Researcher: The target is the MGS-like domain of the carbamoyl phosphate synthase large chain from Bifidobacterium animalis subsp. lactis.

Target sequence: GGLPTNGNVFISVNDTDKRQLPLFAVRLVELGFEIWATEGTASVLRRYGIESKIVDKIHSRVDTDPEHPIEIQHAAGSVGKNVVELIEEGQIDLILNTPNSRGSRSDGYSIRAAAIAADIPQYTTMTEFSAVLLAIEAVKKNDYEVMSIQEHSRELYEL

Starting minibinder: MSARDELLERIRRLLARAFGPAGAEKAARIMRIIEAFLDDALARRGGTPEEAEAIVRRAMESLEYFEKLFEEGEDPSIIAKVYVWQVLALRHQ

Co-folded model of the target and the binder:
Amino acid sequence: GGLPTNGNVFISVNDTDKRQLPLFAVRLVELGFEIWATEGTASVLRRYGIESKIVDKIHSRVDTDPEHPIEIQHAAGSVGKNVVELIEEGQIDLILNTPNSRGSRSDGYSIRAAAIAADIPQYTTMTEFSAVLLAIEAVKKNDYEVMSIQEHSRELYEL
Amino acid sequence: MSARDELLERIRRLLARAFGPAGAEKAARIMRIIEAFLDDALARRGGTPEEAEAIVRRAMESLEYFEKLFEEGEDPSIIAKVYVWQVLALRHQ
């Protein structure tokens, strides 16, 4: 296996990273990826006219009281599964998850563990992911369309 | 003035307003990329005058939407860069 050049990308970004997210998303769509995102991330993408499938958030703890189990509530319009379930089912090819808090850190551990087990690339910063997008664009440069895109993507990113 | 020229002039005016005199170099670099992507889309899919006009019209519709985002206070650098990619996408439509 190499770096994926198309397929399904899961994206969940913290509030700080949401400002830059649309720039990465339009590049991913142009490369042929389908974006799967948690509700908050999907909302940002929708504002910029970028489609995504909605993925449920992970519950970080199991209720230890067997008589009152945690009820899982799906986000409106979601696919009905969280990202760990989707990874285990082979539905995710690439992951961008930028954690920012204790709760996010716990979810990040679950995602990382699933990604390692499934041998799926996972990235946890926008800077790291920017380098990955440039690499994917470079791998596709033998496609004459991607060569032009790669040159302009680098210029746009550095602005 | 052709529809293409009207579109490019409107884009130029938006970028000048968004970035001001201090951002003129950045605006010019973005403008060159937009023009290159528009011309690529026209070369690929604008074989008849009707097809070329449709491409320009869709680019104008997208621009009008982004003008609204600018008025709502969205970051002009982000808006401009996303618009560049939306112009590129016209090669597929």

Modeller: All structures and binding effects here are predictions, so experiments might show something different.

Researcher: Would W85Y in the binder be a gain or a loss for binding?

Modeller: A predicted gain, so this mutant becomes the parent sequence. On helix 4, Trp85 lies against the target's Val26, Arg27, Glu30, Ser153 and Leu156. Tyrosine keeps much of that packing, trades Glu30 for Leu23 and hydrogen-bonds to Ser153. A smaller ring with a hydroxyl may better suit this partly polar site.

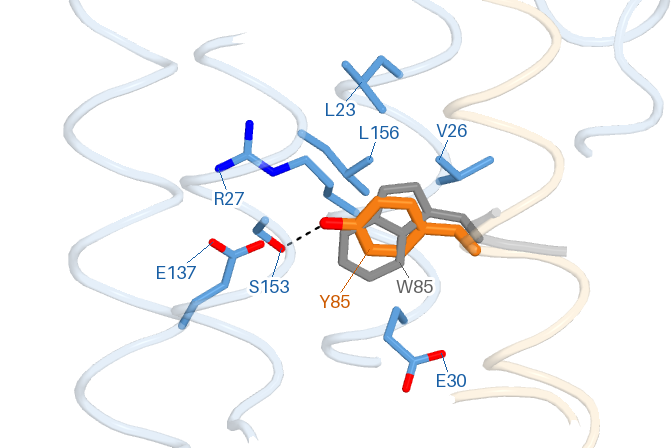
W85Y, with the old side chain gray, the new one orange, and target residues including Leu23, Val26 and Ser153 blue. Only one of the repeated predictions is pictured each time, with dashes for its possible hydrogen bonds; the text counts only contacts that most of the models share.

Researcher: How would binding shift with R29Q and D75P together?

Modeller: It is predicted to weaken. Arg29 on binder helix 2 loses its salt bridge to target Glu155, and Asp75 in a binder loop loses its bridge to target Arg19. The neutral replacements merely touch the target's Leu159 and Arg19, respectively. Either lost charge pair could be responsible.

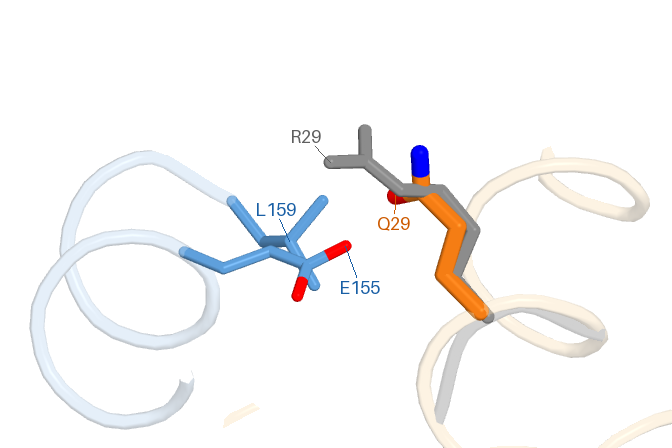
R29Q beside target Glu155 and Leu159.

Researcher: Does D75E bring stronger binding than the parent sequence has?

Modeller: No, modelled binding weakens. Glutamate keeps the salt bridge to target Arg19 and adds packing against it, so charge alone seems insufficient. The shorter aspartate may fit the loop better.

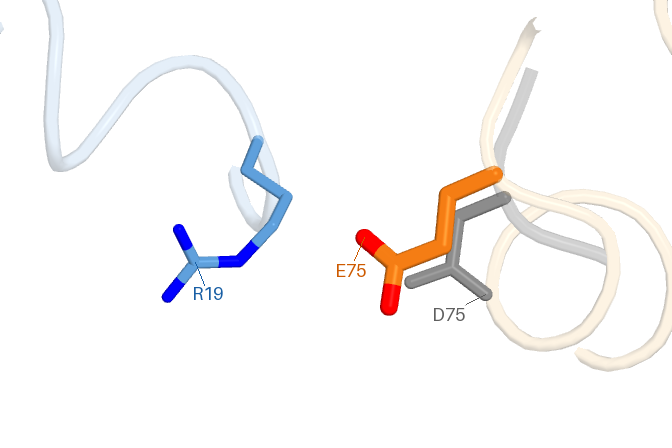
D75E beside target Arg19.

Researcher: Is binding enhanced by L14K?

Modeller: No, it is essentially unaltered in the prediction, and the replacement is not kept. Neither leucine nor lysine at this helix 1 position makes lasting contact with the target.

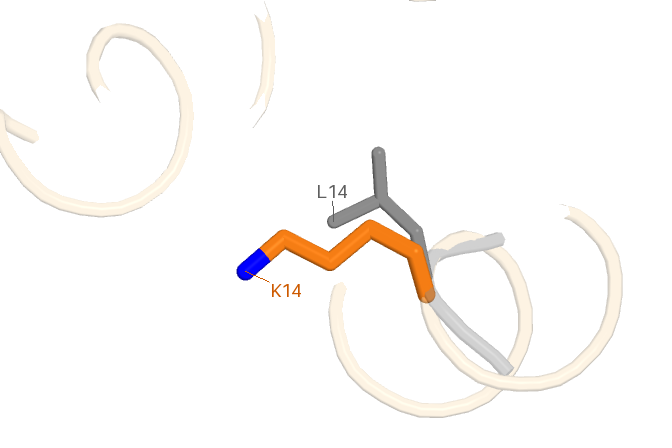
L14K, with no target residue near enough to draw.

Researcher: Which binds more tightly, the R29A mutant or the parent sequence?

Modeller: The parent sequence is expected to. Alanine still touches target Leu159 but cannot pair with Glu155. The binder's Arg32 takes up that salt bridge, apparently without making up for Arg29.

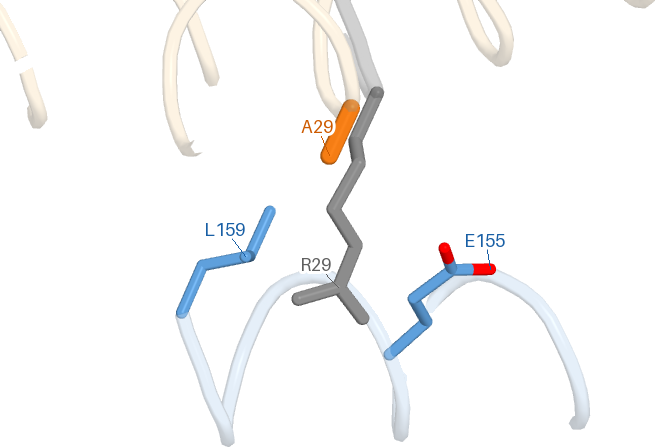
R29A beside target Glu155 and Leu159.

Researcher: Would K81V with A89N be a gain or a loss?

Modeller: Neither, as computed, so the parent sequence stays. On helix 4, Lys81 lies along target Leu23, Leu156 and Leu159 and hydrogen-bonds to the Leu156 backbone. Valine loses that bond and Leu159 but reaches Ser153. Binder Asn89 hydrogen-bonds to target Glu30, which alanine only grazes, and touches Ile149. Gains and losses may cancel.

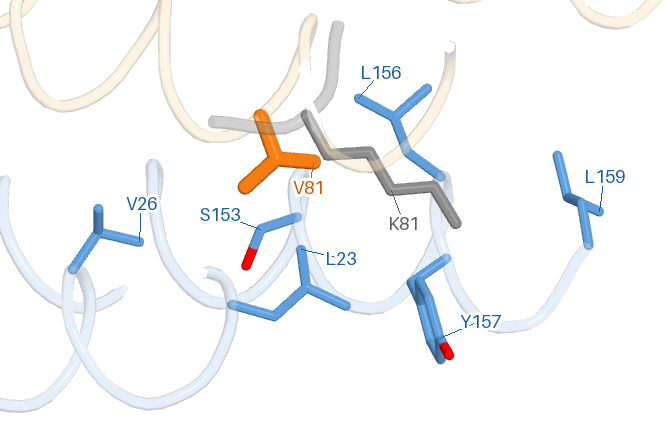
K81V among target residues including Leu23, Ser153 and Leu156.

Researcher: How would binding shift with K81Q alone?

Modeller: It is expected to weaken. Glutamine keeps lysine's leucine contacts and backbone bond, so the local contacts don't explain it. Elsewhere, binder Arg29 lets go of target Glu155 and Leu159, which might contribute.

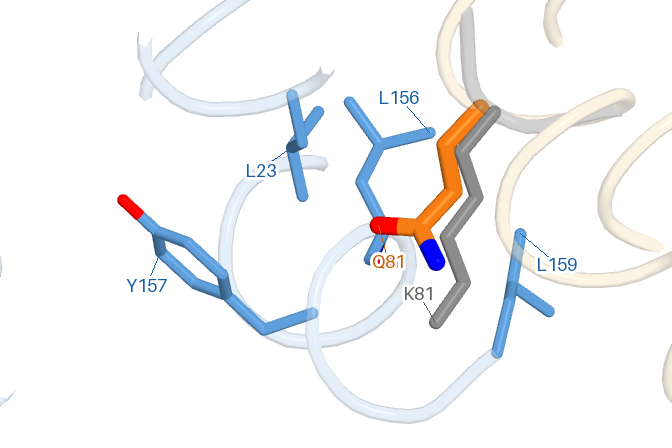
K81Q with target Leu23, Leu156, Tyr157 and Leu159.

Researcher: Does combining E6R with K81Q give stronger binding?

Modeller: No, predicted binding matches the parent sequence, which stays. Position 6 on helix 1 has no stable target contact either way. Gln81 keeps the leucine packing without the backbone bond, and Arg29 again loses its bridge. E6R seems to offset K81Q indirectly, perhaps through overall charge.

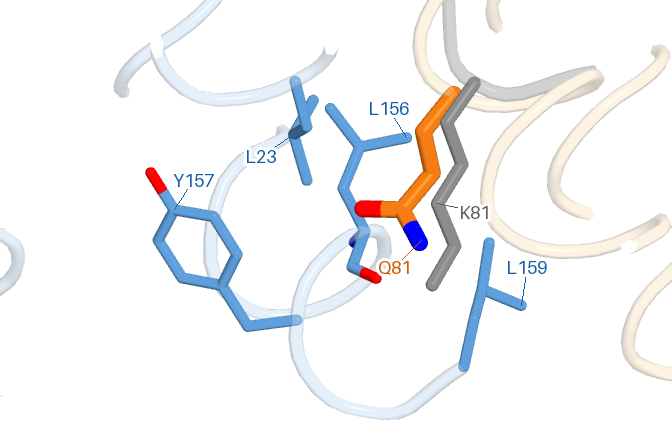
K81Q in the double mutant, with target Leu23, Leu156, Tyr157 and Leu159.

Researcher: Is binding enhanced by L69M with Y85W?

Modeller: No, it is diminished in the model. Met69 on helix 3 rests against target Arg47 and Tyr48, as leucine does. Restoring Trp85 removes the hydrogen bond to target Ser153. That fits the earlier preference for tyrosine, though methionine may share the cost.

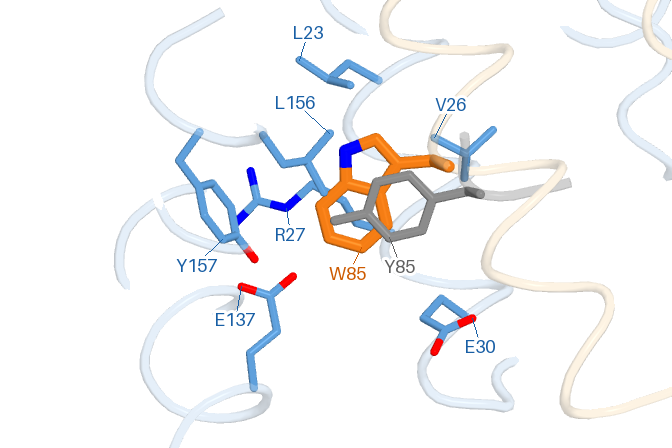
Y85W among target residues including Val26, Arg27, Glu30 and Leu156.

Researcher: Which binds more tightly, the D75Y mutant or the parent sequence?

Modeller: The parent sequence, by a wide predicted margin. The mutant cannot be placed reliably on the target, so its contacts are unknown. Tyrosine cannot form aspartate's salt bridge with target Arg19, and its bulk may suit the loop poorly.

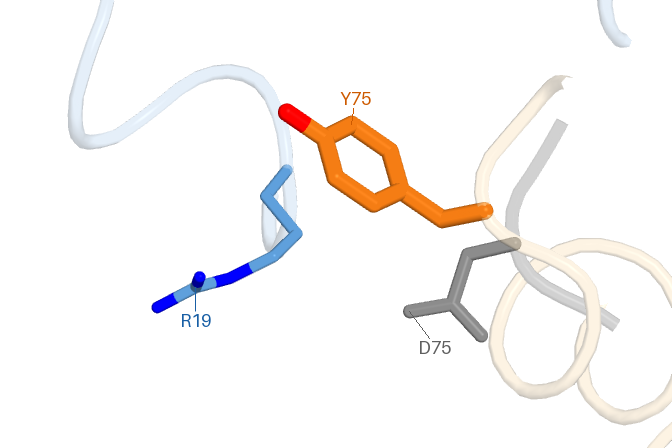
D75Y with target Arg19.

Researcher: Would E74S with Y85A be a gain or a loss?

Modeller: A large predicted loss, with no dependable bound structure. In the parent sequence, loop residue Glu74 forms a salt bridge with target Arg47 and a hydrogen bond with Tyr48, while Tyr85 covers the patch around target Val26. The short replacements probably cannot reach those partners, but their effects can't be separated.

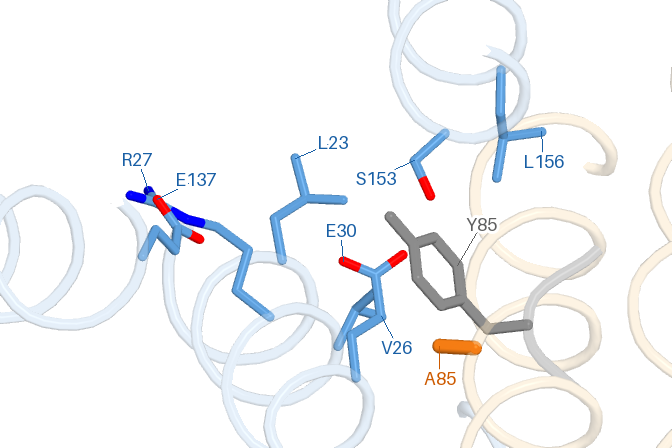
Y85A with target residues including Leu23, Val26, Ser153 and Leu156.

Researcher: How would binding shift with D40S?

Modeller: It is predicted to weaken greatly, and the binder's placement becomes uncertain. Asp40 on helix 2 has no persistent target contact in the parent sequence, so the contacts leave this unexplained.

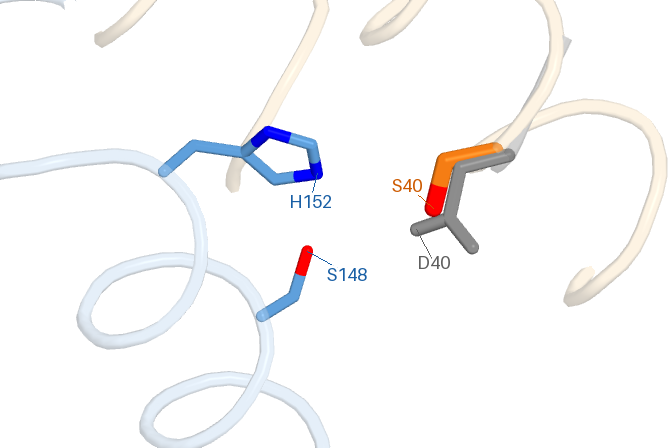
D40S, with the old binder laid onto the new pose, near target Ser148 and His152.

Researcher: Do E72W and H92Y together strengthen binding?

Modeller: No, computed binding weakens sharply, and no trustworthy arrangement emerges. In the parent sequence, Glu72 on helix 3 pairs with target Arg47, and His92 on helix 4 hydrogen-bonds to target Glu30. Larger aromatic groups may disrupt either polar site, or both.

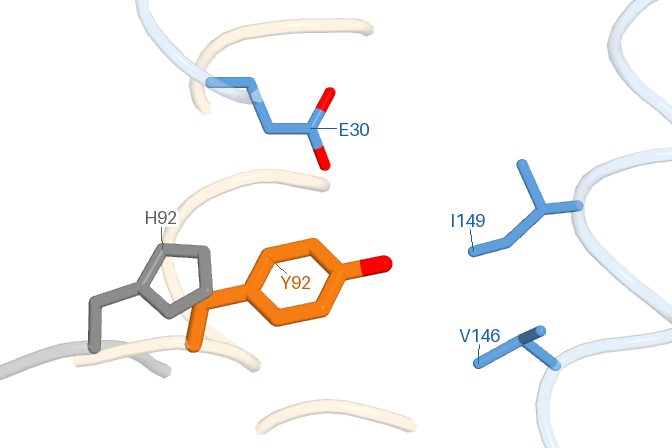
H92Y with target Glu30, Val146 and Ile149.

Researcher: Is binding enhanced by A52S with Y65V?

Modeller: Yes, it is enhanced in the prediction, and this mutant becomes the parent sequence. Both positions are on helix 3, where 52 has no regular target contact before or after. Tyr65 touches target Arg47 and Tyr48 and bonds to the Arg47 backbone, whereas valine keeps only Tyr48. Binder Gln86 regains a hydrogen bond to the Tyr48 backbone. A compact side chain may let the helices settle better, but neither replacement is tested alone.

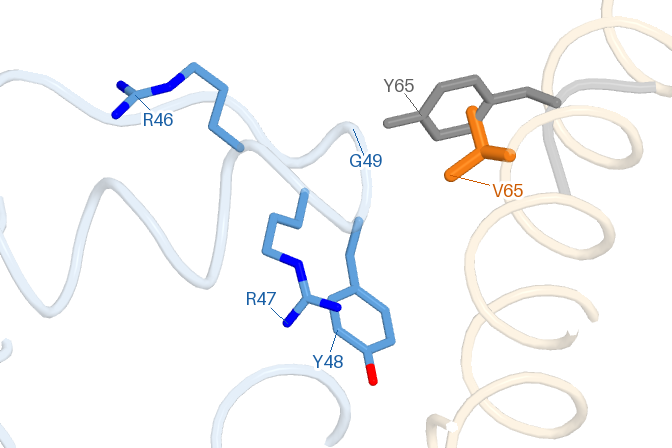
Y65V beside target Arg46, Arg47, Tyr48 and Gly49.

Researcher: Which binds more tightly, the F37T mutant or this parent sequence?

Modeller: Neither; they look equivalent in the model, and Phe37 stays. Its ring on helix 2 rests on target Ile149 and His152, while threonine hydrogen-bonds to His152. The polar contact may compensate for the lost packing.

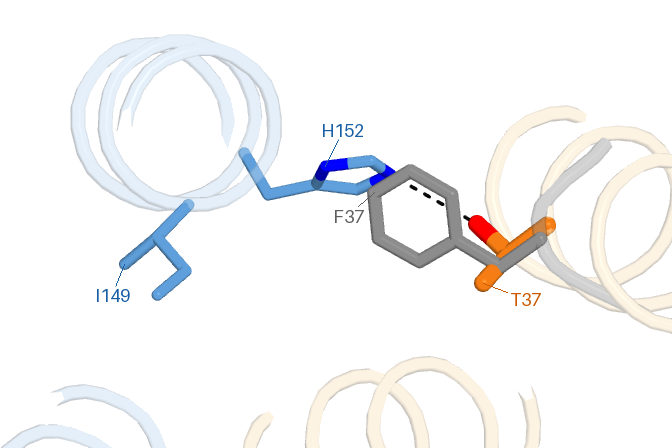
F37T beside target Ile149 and His152.

Researcher: Would R91L be a gain or a loss?

Modeller: A predicted loss. Arg91 on helix 4 forms a salt bridge with target Glu30 and leans on Ile149. Leucine holds neither, suggesting that this position needs reach and positive charge.

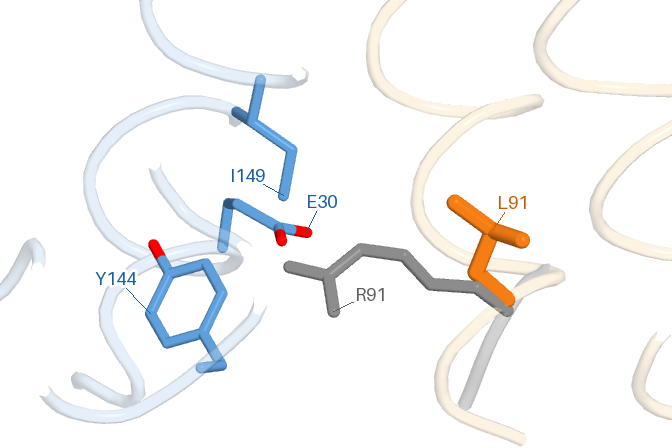
R91L with target Glu30, Tyr144 and Ile149.

Researcher: How would binding shift with V65D?

Modeller: It is expected to weaken. Aspartate gives up valine's contact with target Tyr48, and binder Asp75 loses its bridge to target Arg19. A carboxylate is probably a poorer neighbour for the Tyr48 ring than a small nonpolar group.

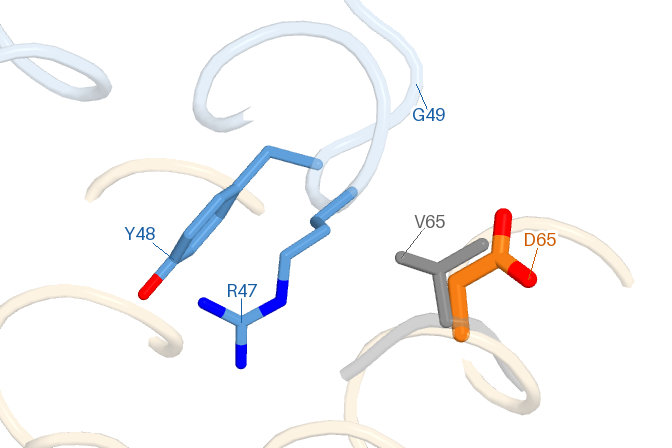
V65D near target Arg47, Tyr48 and Gly49.

Researcher: Does K81F bring stronger binding?

Modeller: No, predicted binding is far weaker, with no reliable docking position. In this parent sequence, Lys81 runs along target Leu23, Leu156 and Leu159 and bonds to the Leu159 backbone. Despite the hydrophobic surroundings, a rigid ring may not fit where a flexible chain does.

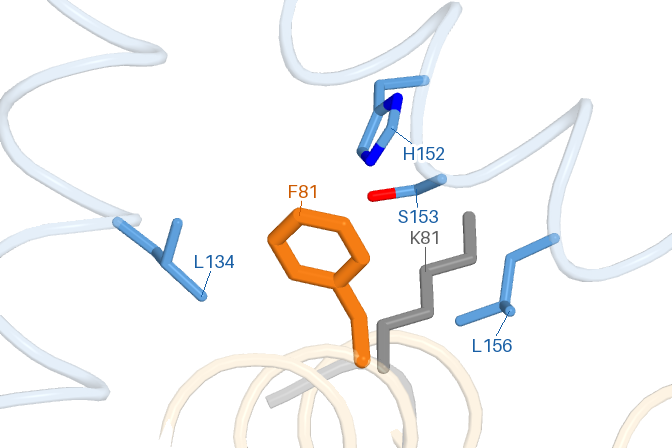
K81F, with the old binder laid onto the new pose, near target Leu134, His152, Ser153 and Leu156.

Researcher: Is binding enhanced by L88R?

Modeller: Yes, slightly in the prediction, and the replacement is kept. Leu88 on helix 4 sits against target Glu30 and Ile149. Arginine instead forms a salt bridge with Glu30 and hydrogen-bonds to Ser153 and Tyr157, plausibly a better match for these polar groups.

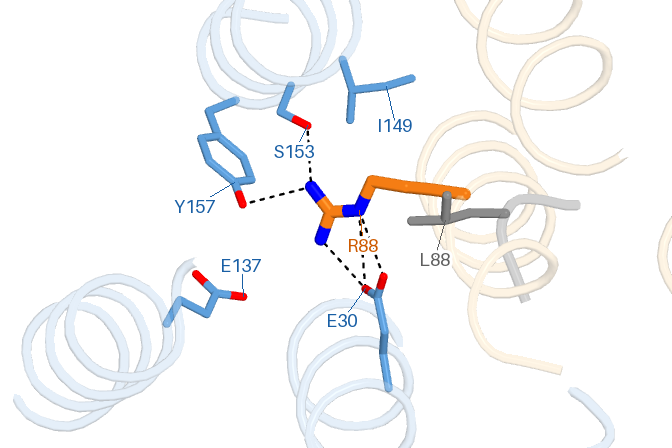
L88R among target residues including Glu30, Ser153 and Tyr157.

Researcher: Which design is best overall?

Modeller: The one carrying A52S, Y65V, W85Y and L88R. It is predicted to bind far better than the starting design, with a confidently modelled interface.

Final sequence: MSARDELLERIRRLLARAFGPAGAEKAARIMRIIEAFLDDALARRGGTPEESEAIVRRAMESLEVFEKLFEEGEDPSIIAKVYVYQVRALRHQ

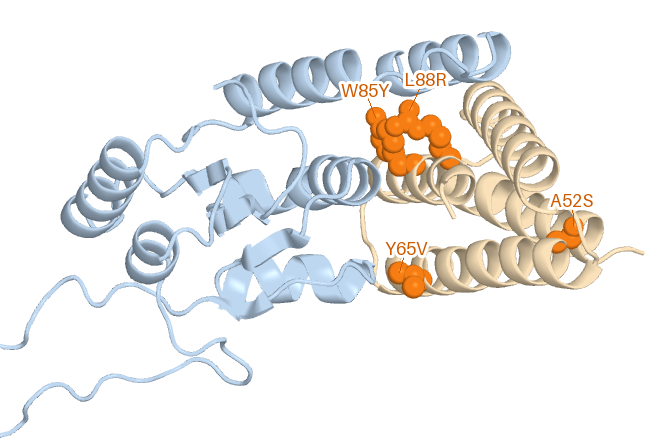
The final complex, with the target pale blue, the binder pale orange and side chains that differ from the start as orange spheres.

Researcher: What does this target want from a binder?

Modeller: The predictions favor a packed centre on helix 4, where binder Ile78, Lys81, Val82, Val84 and Tyr85 cover the target's Leu23, Val26 and Leu156. They prefer tyrosine to tryptophan at 85, although in the final design the bond to target Ser153 comes from Arg88. Flexible lysine suits 81. On helix 3, nonpolar Val65 and Leu69 meet target Tyr48, with valine's gain seen only alongside A52S.

Around that centre, they favor complementary charges: binder Arg88 and Arg91 for target Glu30, binder Arg29 for target Glu155, and the short Asp75 for target Arg19. The binder's Glu72 and Glu74 pair with target Arg47, and His92 bonds to target Glu30, though these are changed only in double mutants.

The predictions argue against aromatic rings at binder positions 75 and 81, aspartate at 65, and removing the charge at 29 or 91. They also favor keeping Asp40, which touches target Ile149 in the final design but appears to matter even when it has no lasting contact.